Designing a minibinder against a bacterial cupin domain

The binder covers a largely hydrophobic stretch of beta sheet on a bacterial cupin domain-containing protein, along with neighboring loops. It is a 70-residue minibinder that lays a helix across that sheet. All structures and binding changes here come from a computer model, and none is measured.

Target sequence: MADARVAPDNTPSMDLRGIPFQPTRHHGVAIHFYYSDRERGHAAVMIKMAPGSSYPRHRHKGAEELLILQGGYRDELGEHRAGEFVRYEDGSTHHPVALPGEDCVFFAIAQEGIELL

Starting binder: RRKVRLKIKVRPEEKKDKKGKKYYIYYVNVEIKKGFYFDAIIKSDKKLSPDELLFIVLLMLMKEKRKKQQ

Co-folded model of the target and the binder:
Amino acid sequence: MADARVAPDNTPSMDLRGIPFQPTRHHGVAIHFYYSDRERGHAAVMIKMAPGSSYPRHRHKGAEELLILQGGYRDELGEHRAGEFVRYEDGSTHHPVALPGEDCVFFAIAQEGIELL
Amino acid sequence: RRKVRLKIKVRPEEKKDKKGKKYYIYYVNVEIKKGFYFDAIIKSDKKLSPDELLFIVLLMLMKEKRKKQQ
């Protein structure tokens, strides 16, 4: 079996530090939009939450799907950590709090956005 | 003291078709953590920025994970 690894050190690499996060009004929470369609409420974003920070309780409008890339957070469904896919259904609400340790970084696709409560 | 985190290795290749038009192939290897790997090949008519490439990779990853959660 030949090695399936990617080519050697001359290959460009990417990591989470290169993502152009911008601060939000919520302490410890930064965001980067890959896609945003205000008419439909679609968005694809990367979110970074400092340990212990939280995002306000909100209601999902349509489904929202998350892929956790680093660290984790806790909400009403439990703890969610790097490598996990999480789907929130239309009308669900939660109040995520980043776990201690490293920053929580996740990619999210929102179908119709969220409503802050 | 950060652990090994999301690492995305990309090997770009610039190629030309029979008419001499440039196109690009990106061989991508993703490691979210030890034991979690994802490989992809992305072909594009245009040179992709790192941000564009990451977005495509994330979409592919999410689709893969969504399928496995069903």

Each step mutates the working design, meaning the best binder so far, and is compared with it. Mutations always belong to the binder.

Step 1 changes arginine 5 to alanine, arginine 11 to methionine and phenylalanine 55 to isoleucine. Arg5 forms a salt bridge with target Glu102, Arg11 grazes Thr11, and Phe55 rests on Tyr34, Ala44 and Phe107. The variant's predicted hold is looser, so it is dropped. Ile55 loses target Ala44 and Ala5 trades the bridge for Gln70. Isoleucine may fill the ring's space poorly.

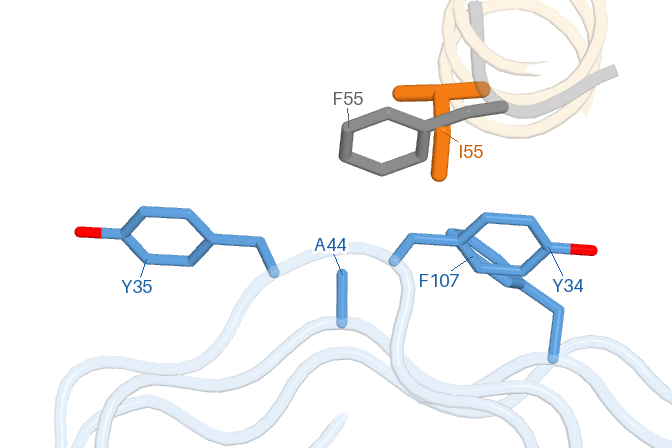
Phenylalanine 55 to isoleucine near target Tyr34, Ala44 and Phe107, with the old side chain gray, the new one orange and the target blue. Only one of the repeated predictions is pictured each time, with dashes for its possible hydrogen bonds; only those that persist from model to model count as bonds in the text.

Step 2 takes leucine 54 to methionine and methionine 62 to lysine. Leu54 touches target Ile19, while Met62 nestles among Glu65, Leu66, Leu67, Phe85, Phe107 and Ile109. This is predicted to be a far weaker binder, with no reliable placement. Burying lysine's charge among greasy side chains is the likely problem.

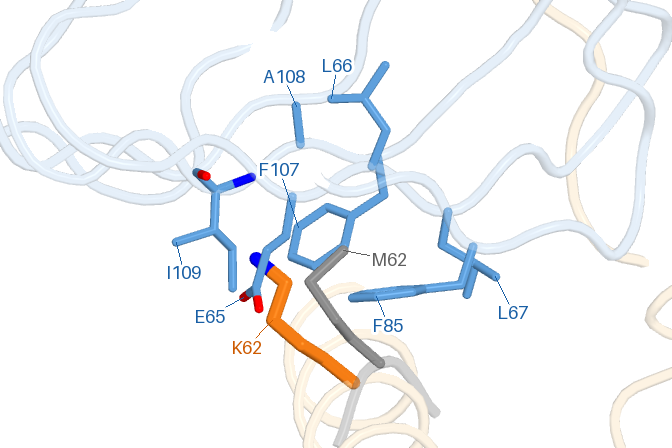
Methionine 62 to lysine, overlaid on the earlier pose near target Leu67, Phe85 and Phe107.

Step 3 changes arginine 5 to glycine and proline 12 to arginine, replacing residues that contact target Glu102 and Pro12, respectively. The modelled interface is likely as good as before, so the working design stays. Gly5 only brushes target Gln70, and Arg12 brushes Thr11. The Glu102 salt bridge looks dispensable.

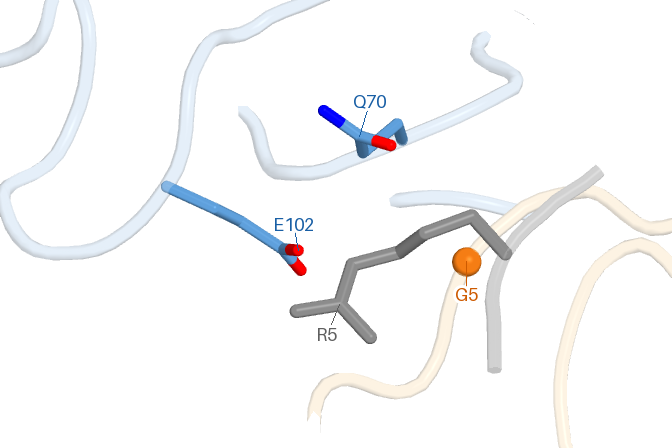
Arginine 5 to glycine near target Gln70 and Glu102.

Step 4 pairs phenylalanine 55 to isoleucine with methionine 62 to phenylalanine. Both originals lie on the sheet and share target Phe107. My read of the prediction is a probable loss in affinity. No dependable pose emerges. A rigid ring may not fit where methionine bends, but Ile55 could also be responsible.

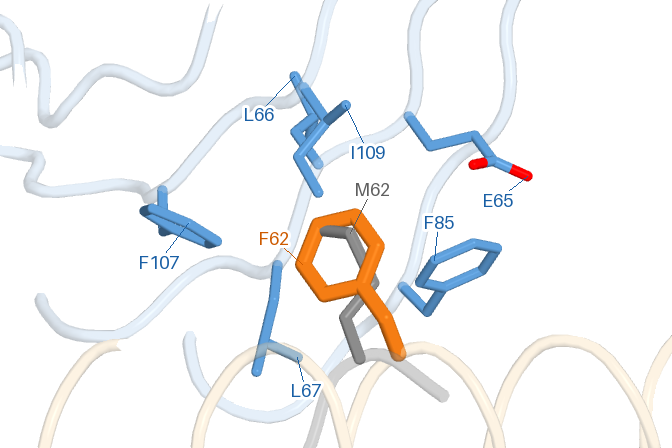
Methionine 62 to phenylalanine near target Leu67, Phe85 and Phe107.

Step 5 takes isoleucine 8 to threonine and valine 10 to asparagine. The originals make backbone hydrogen bonds with target Met14 and Pro12, respectively, and Ile8 also leans on Met14. The thing to know is that the predicted interaction is about as strong, so neither mutation stays. The binder shifts and loses those bonds, but its Val4 backbone pairs with target Leu69, which perhaps compensates.

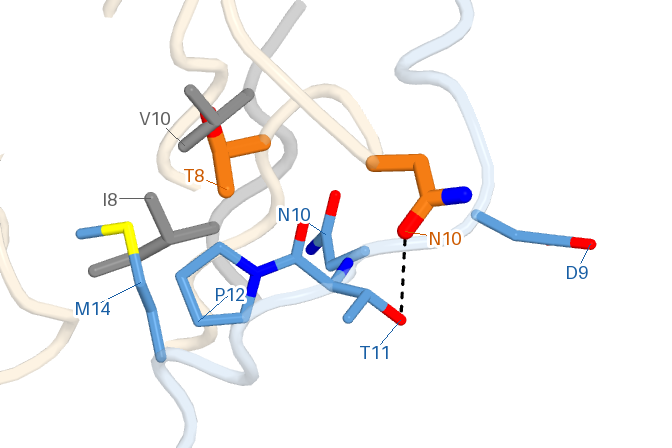
Isoleucine 8 to threonine and valine 10 to asparagine near target Pro12 and Met14, with the old binder overlaid on the new pose.

Step 6 changes leucine 53 to phenylalanine and leucine 58 to aspartate. Leu53 touches target Met14, and Leu58 sits against Tyr34, Met46, Leu69 and Phe107. Carrying these, the binder is badly impaired in predicted binding, and its position becomes uncertain. Aspartate would probably have to shed water with no charged partner in return.

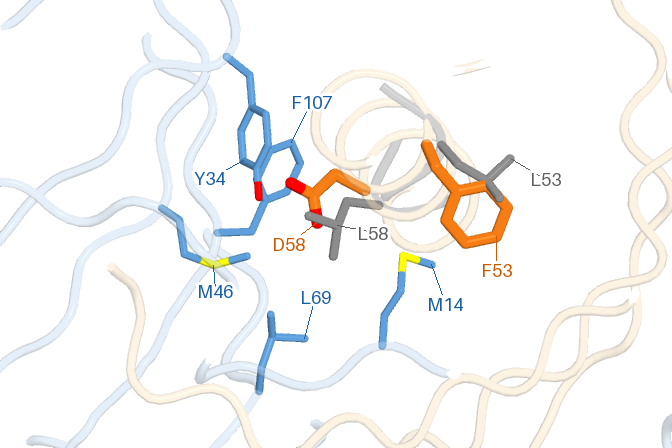
Leucine 53 to phenylalanine and leucine 58 to aspartate, overlaid on the earlier pose near target Met14, Tyr34 and Phe107.

Step 7 changes proline 50 to methionine, aspartate 51 to tyrosine and phenylalanine 55 to tyrosine. Pro50 skims target Met14, Asp51 hydrogen bonds to His32 and touches Tyr34, and Phe55 covers Tyr34, Ala44 and Phe107. The modelled hold is far looser, without a trustworthy pose. Two tyrosines may crowd this end of the helix.

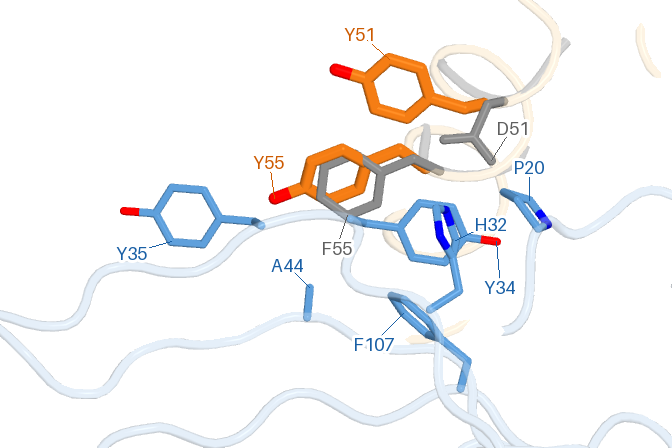
Aspartate 51 and phenylalanine 55 to tyrosine, overlaid on the earlier pose near target His32, Tyr34 and Phe107.

Step 8 combines leucine 53 to phenylalanine, at the target Met14 contact, with arginine 66 to methionine. Arg66 forms a salt bridge with target Glu65 and lies against Phe85. The variant is a weaker predicted binder. Both replacements still touch the same partners, so the lost charge pair is a plausible cause, though Phe53 may contribute.

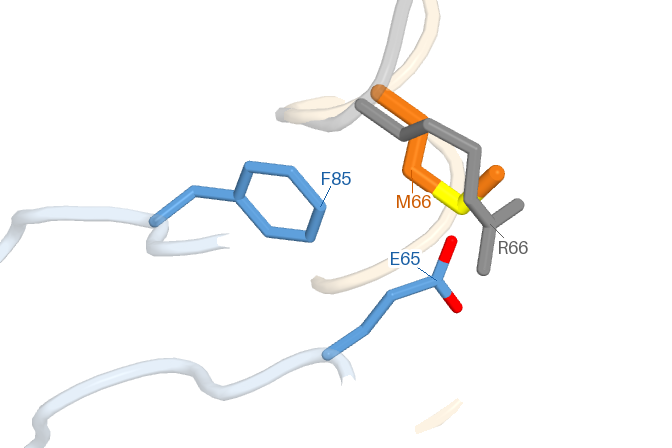
Arginine 66 to methionine near target Glu65 and Phe85.

Step 9 takes lysine 33 to leucine and leucine 59 to glutamate. Lys33 hardly reaches target Ala82, and Leu59 touches Phe107. The computed interface is likely equal to the working design's, which stays. Leu33 settles on target Ala82 and Gly83, while Glu59 mostly leaves Phe107. Position 59 probably lies near enough to water to accept a charge.

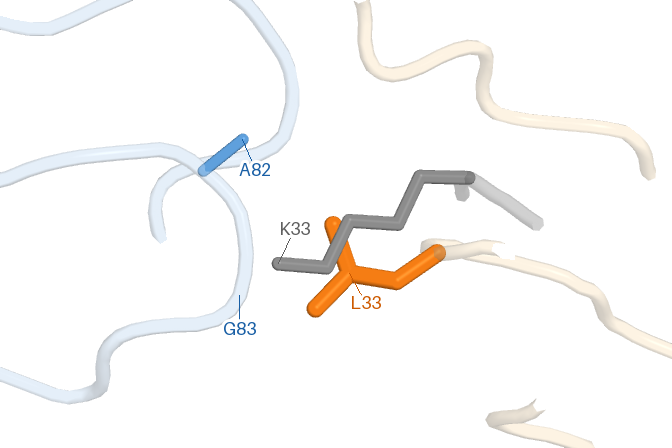
Lysine 33 to leucine near target Ala82 and Gly83.

Step 10 changes arginine 5 to threonine and leucine 59 to isoleucine, at the contacts with target Glu102 and Phe107. I read the prediction as probably no real difference, so neither is kept. Thr5 meets target Gln70 and Ile59 retains Phe107. Both positions again seem tolerant.

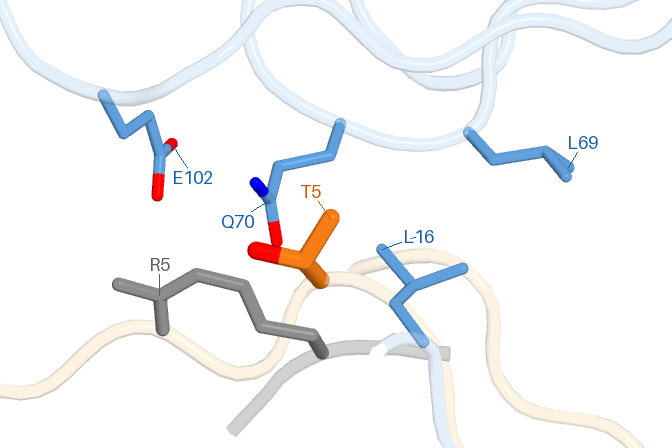
Arginine 5 to threonine near target Gln70 and Glu102.

Step 11 takes glutamate 14 to leucine and lysine 15 to tryptophan, two strand residues without lasting target contacts. The pair is predicted to strengthen the interaction, and it enters the working design. Leu14 makes backbone hydrogen bonds with target Val6 and Ala7 and rests on Val6, while Trp15 covers Asp3, Ala4 and Arg5. Together they seem to recruit the target's N-terminal segment as a partner strand, with nonpolar side chains shielding the pairing.

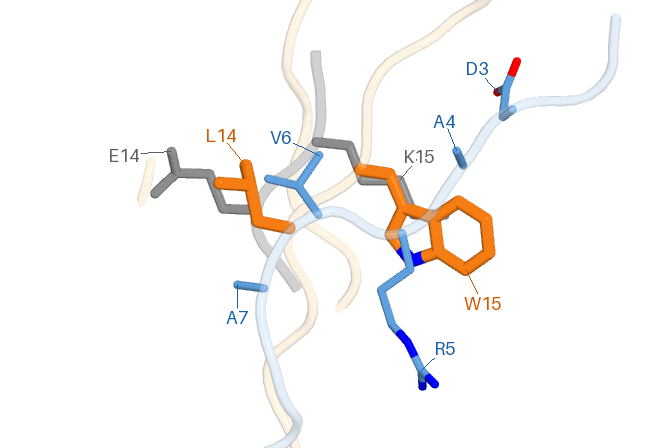
Glutamate 14 to leucine and lysine 15 to tryptophan along target Asp3 through Ala7.

Step 12 changes aspartate 51 to glutamine, phenylalanine 55 to leucine and arginine 66 to glutamate. The originals engage target His32, the Tyr34 patch and Glu65, respectively. With these, predicted binding is severely impaired and no pose is convincing. Glu66 would face another negative charge, and Leu55 lacks the flat ring, so several causes are plausible.

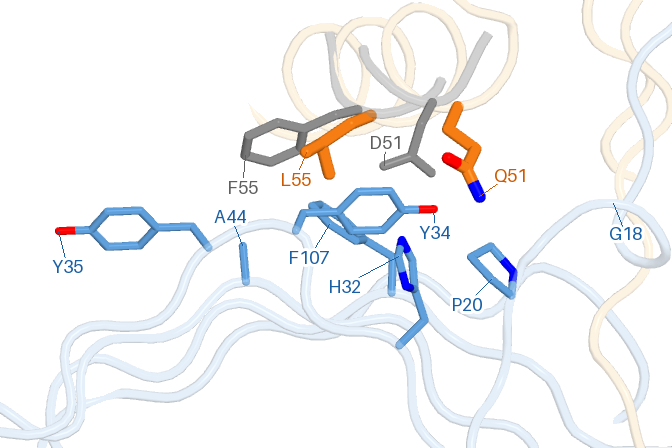
Phenylalanine 55 to leucine and aspartate 51 to glutamine, overlaid on the earlier pose near target His32, Tyr34 and Phe107.

Step 13 takes arginine 5 to lysine and lysine 65 to proline. Arg5 pairs with target Glu102, while Lys65 hydrogen bonds to the Gly83 backbone and touches Phe85. The predicted hold loosens. Lys5 scarcely reaches Glu102, Pro65 makes no lasting contact, and binder Gln69 leaves target Phe85. Proline probably distorts the helix.

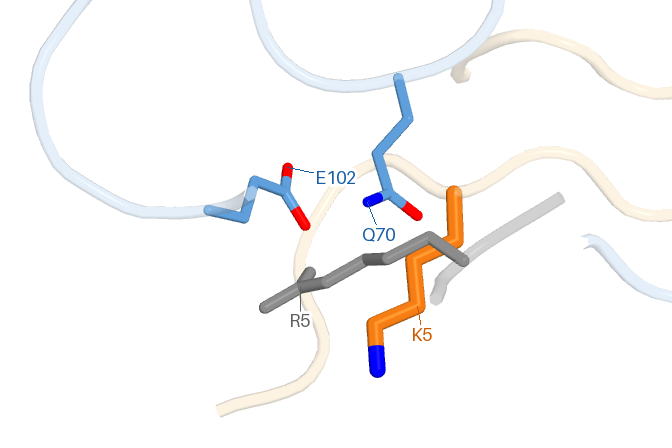
Arginine 5 to lysine near target Gln70 and Glu102.

Step 14 changes leucine 6 to phenylalanine, phenylalanine 36 to leucine and leucine 59 to tyrosine. Leu6 touches target Leu16 and Leu69, Phe36 touches Gly83, and Leu59 touches Phe107. The variant is about the same in predicted binding and is set aside. Phe6 keeps both partners, Leu36 eases off Gly83, and Tyr59 moves to Ile109. These sites apparently allow some variation in size.

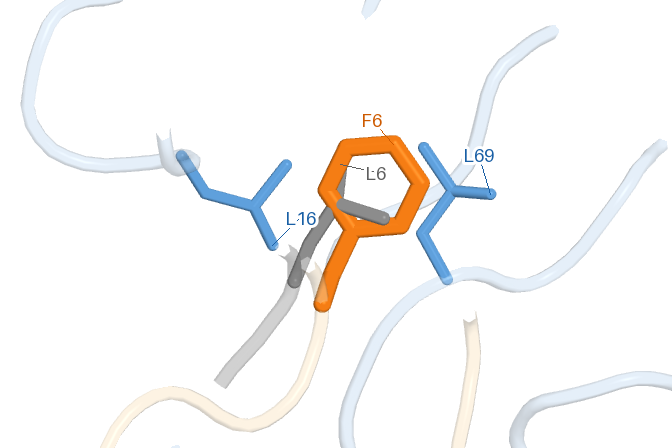
Leucine 6 to phenylalanine near target Leu16 and Leu69.

Step 15 pairs lysine 9 to asparagine with proline 12 to arginine. Lys9 grazes target Pro12 and Ser13, and the binder's proline rests on target Asn10 and Pro12. The modelled interface is likely better, and both mutations carry forward. Asn9 has no stable contact, but Arg12 forms a salt bridge with target Asp9 and a hydrogen bond to the Asn10 backbone. Arg12 brought no net gain in step 3, so it may depend on the strand pairing added since, or on Asn9.

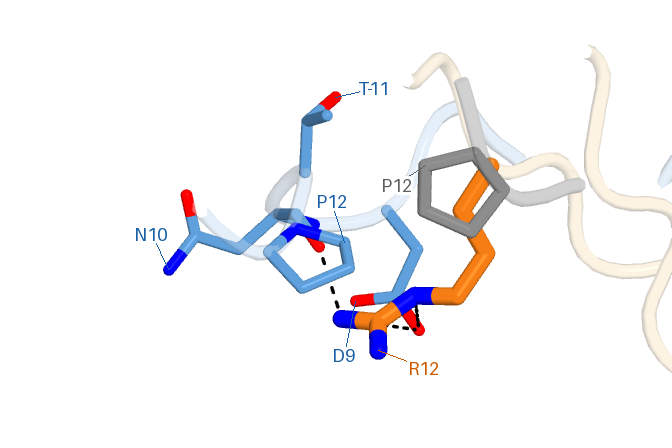
Proline 12 to arginine near target Asp9, Asn10 and Pro12.

Step 16 takes valine 4 to leucine and isoleucine 32 to valine. Val4 has no regular partner, and Ile32 touches target Leu69 and Ala82. My reading of the model is a probable gain in affinity, so both stay. Leu4 reaches target Arg17, Ile19 and Val105, binder Lys3 pairs with target Asp15, and Val32 makes only light contact. The longer leucine plausibly anchors the binder's N-terminal loop.

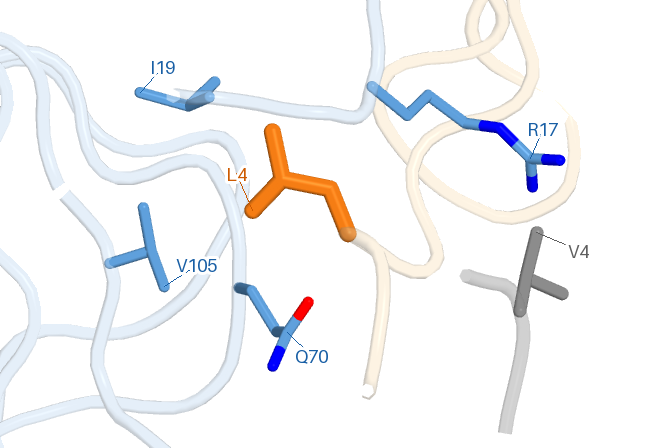
Valine 4 to leucine near target Arg17, Ile19 and Val105, with the old binder overlaid on the new pose.

Step 17 changes lysine 3 to glutamine, lysine 16 to arginine and lysine 65 to alanine. Lys3 pairs with target Asp15 but sits near positive Arg17, Lys16 bonds to the Ala4 backbone and touches Val6, and Lys65 contacts Gly83 and Phe85. The set strengthens the predicted interaction and joins the working design. Gln3 bonds to target Lys48 and the Arg17 backbone and touches Phe21. Arg16 keeps its backbone bond, and Ala65 makes little contact. A neutral residue at position 3 probably suits its positive neighbors better.

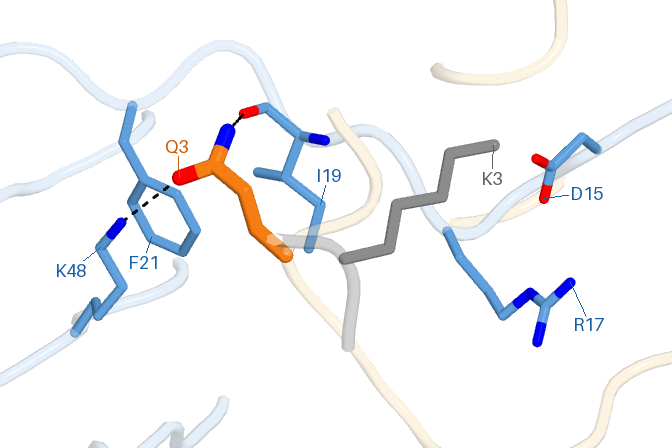
Lysine 3 to glutamine near target Arg17, Phe21 and Lys48.

Step 18 changes leucine 4 to glutamate, proline 50 to glutamate and methionine 60 to leucine. Leu4 now contacts target Arg17, Ile19, Leu69 and Val105, Pro50 touches Met14, and Met60 has no steady partner. Carrying these, the binder is impaired in modelled binding. Glu4 leaves its site, Glu50 only skims Met14, and the loop's backbone bonds to target Arg17 vanish. A charge likely cannot replace the hydrophobic anchor.

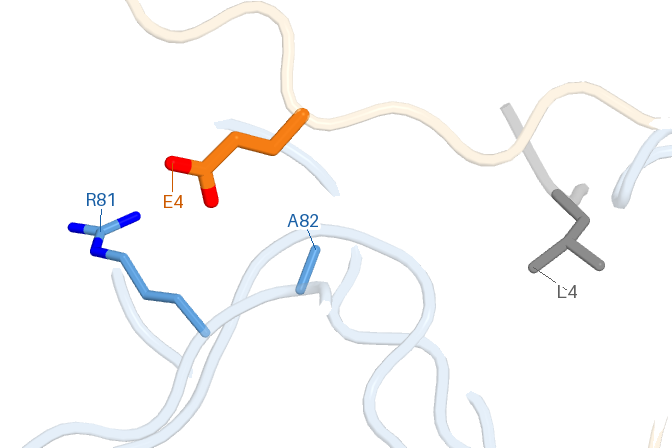
Leucine 4 to glutamate, with target Arg81 and Ala82 drawn and the old binder overlaid on the new pose.

Step 19 takes glutamine 3 to phenylalanine, lysine 18 to glutamate and methionine 62 to glutamate. Gln3 contacts target Arg17, Phe21 and Lys48, Lys18 touches Met1 and Ala2, and Met62 fills its hydrophobic site. The predicted hold is far looser. Phe3 loses the hydrogen bond to Lys48 and Glu18 loses Met1. Glu62 gives up target Leu66 and Leu67 and sits near negative Glu65, probably the largest cost.

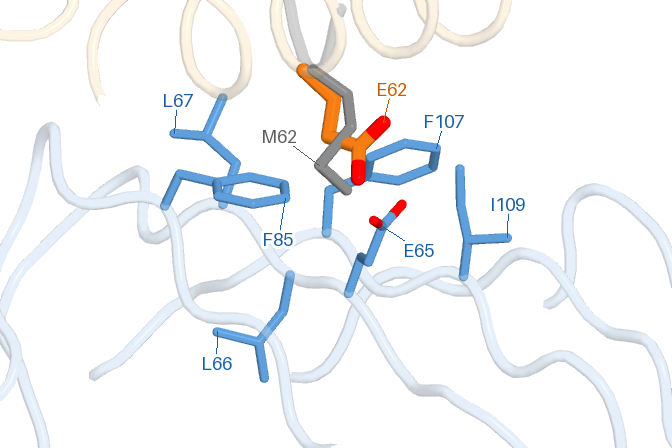
Methionine 62 to glutamate near target Glu65, Leu67 and Phe107.

The best design is the one from step 17, which includes the mutations from steps 11, 15 and 16. Its predicted binding is far better than the starting binder's, and the model is confident in its interface.

Final binder: RRQLRLKINVRRELWRDKKGKKYYIYYVNVEVKKGFYFDAIIKSDKKLSPDELLFIVLLMLMKEARKKQQ

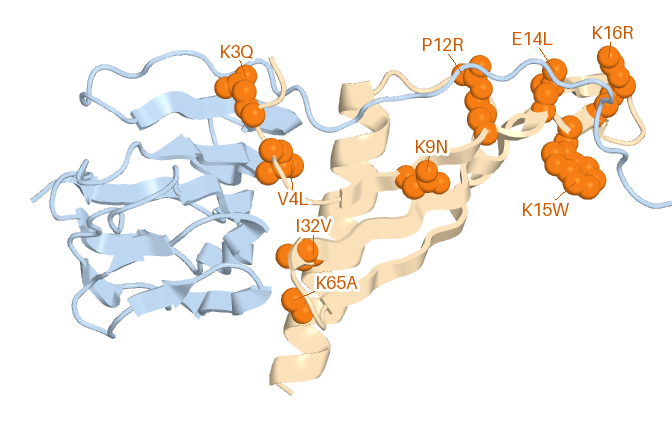
The final complex, with the target pale blue, the binder pale orange and side chains that differ from the start as orange spheres.

The predictions favor a hydrophobic helix face on the sheet around target Tyr34 and Phe107, with the binder's Phe55 supplying a flat ring, Leu58 an aliphatic side chain and Met62 a flexible one. Flanking them, binder Asp51 bonds to target His32 and Arg66 pairs with Glu65. Since every step changes several residues, these individual preferences are inferences.

Beyond the helix, the predictions favor nonpolar Leu14 and Trp15 on the binder strand that pairs with the target's N-terminus, a hydrophobic anchor at position 4 and neutral, polar Gln3. Binder Arg12 stays, though its salt bridge is absent from the final model, and positions 5 and 59 look tolerant. The changes to avoid, going by these predictions, are charges at binder positions 4, 58 and 62, replacement of Phe55, loss of the positive charge at 66 and proline late in the helix.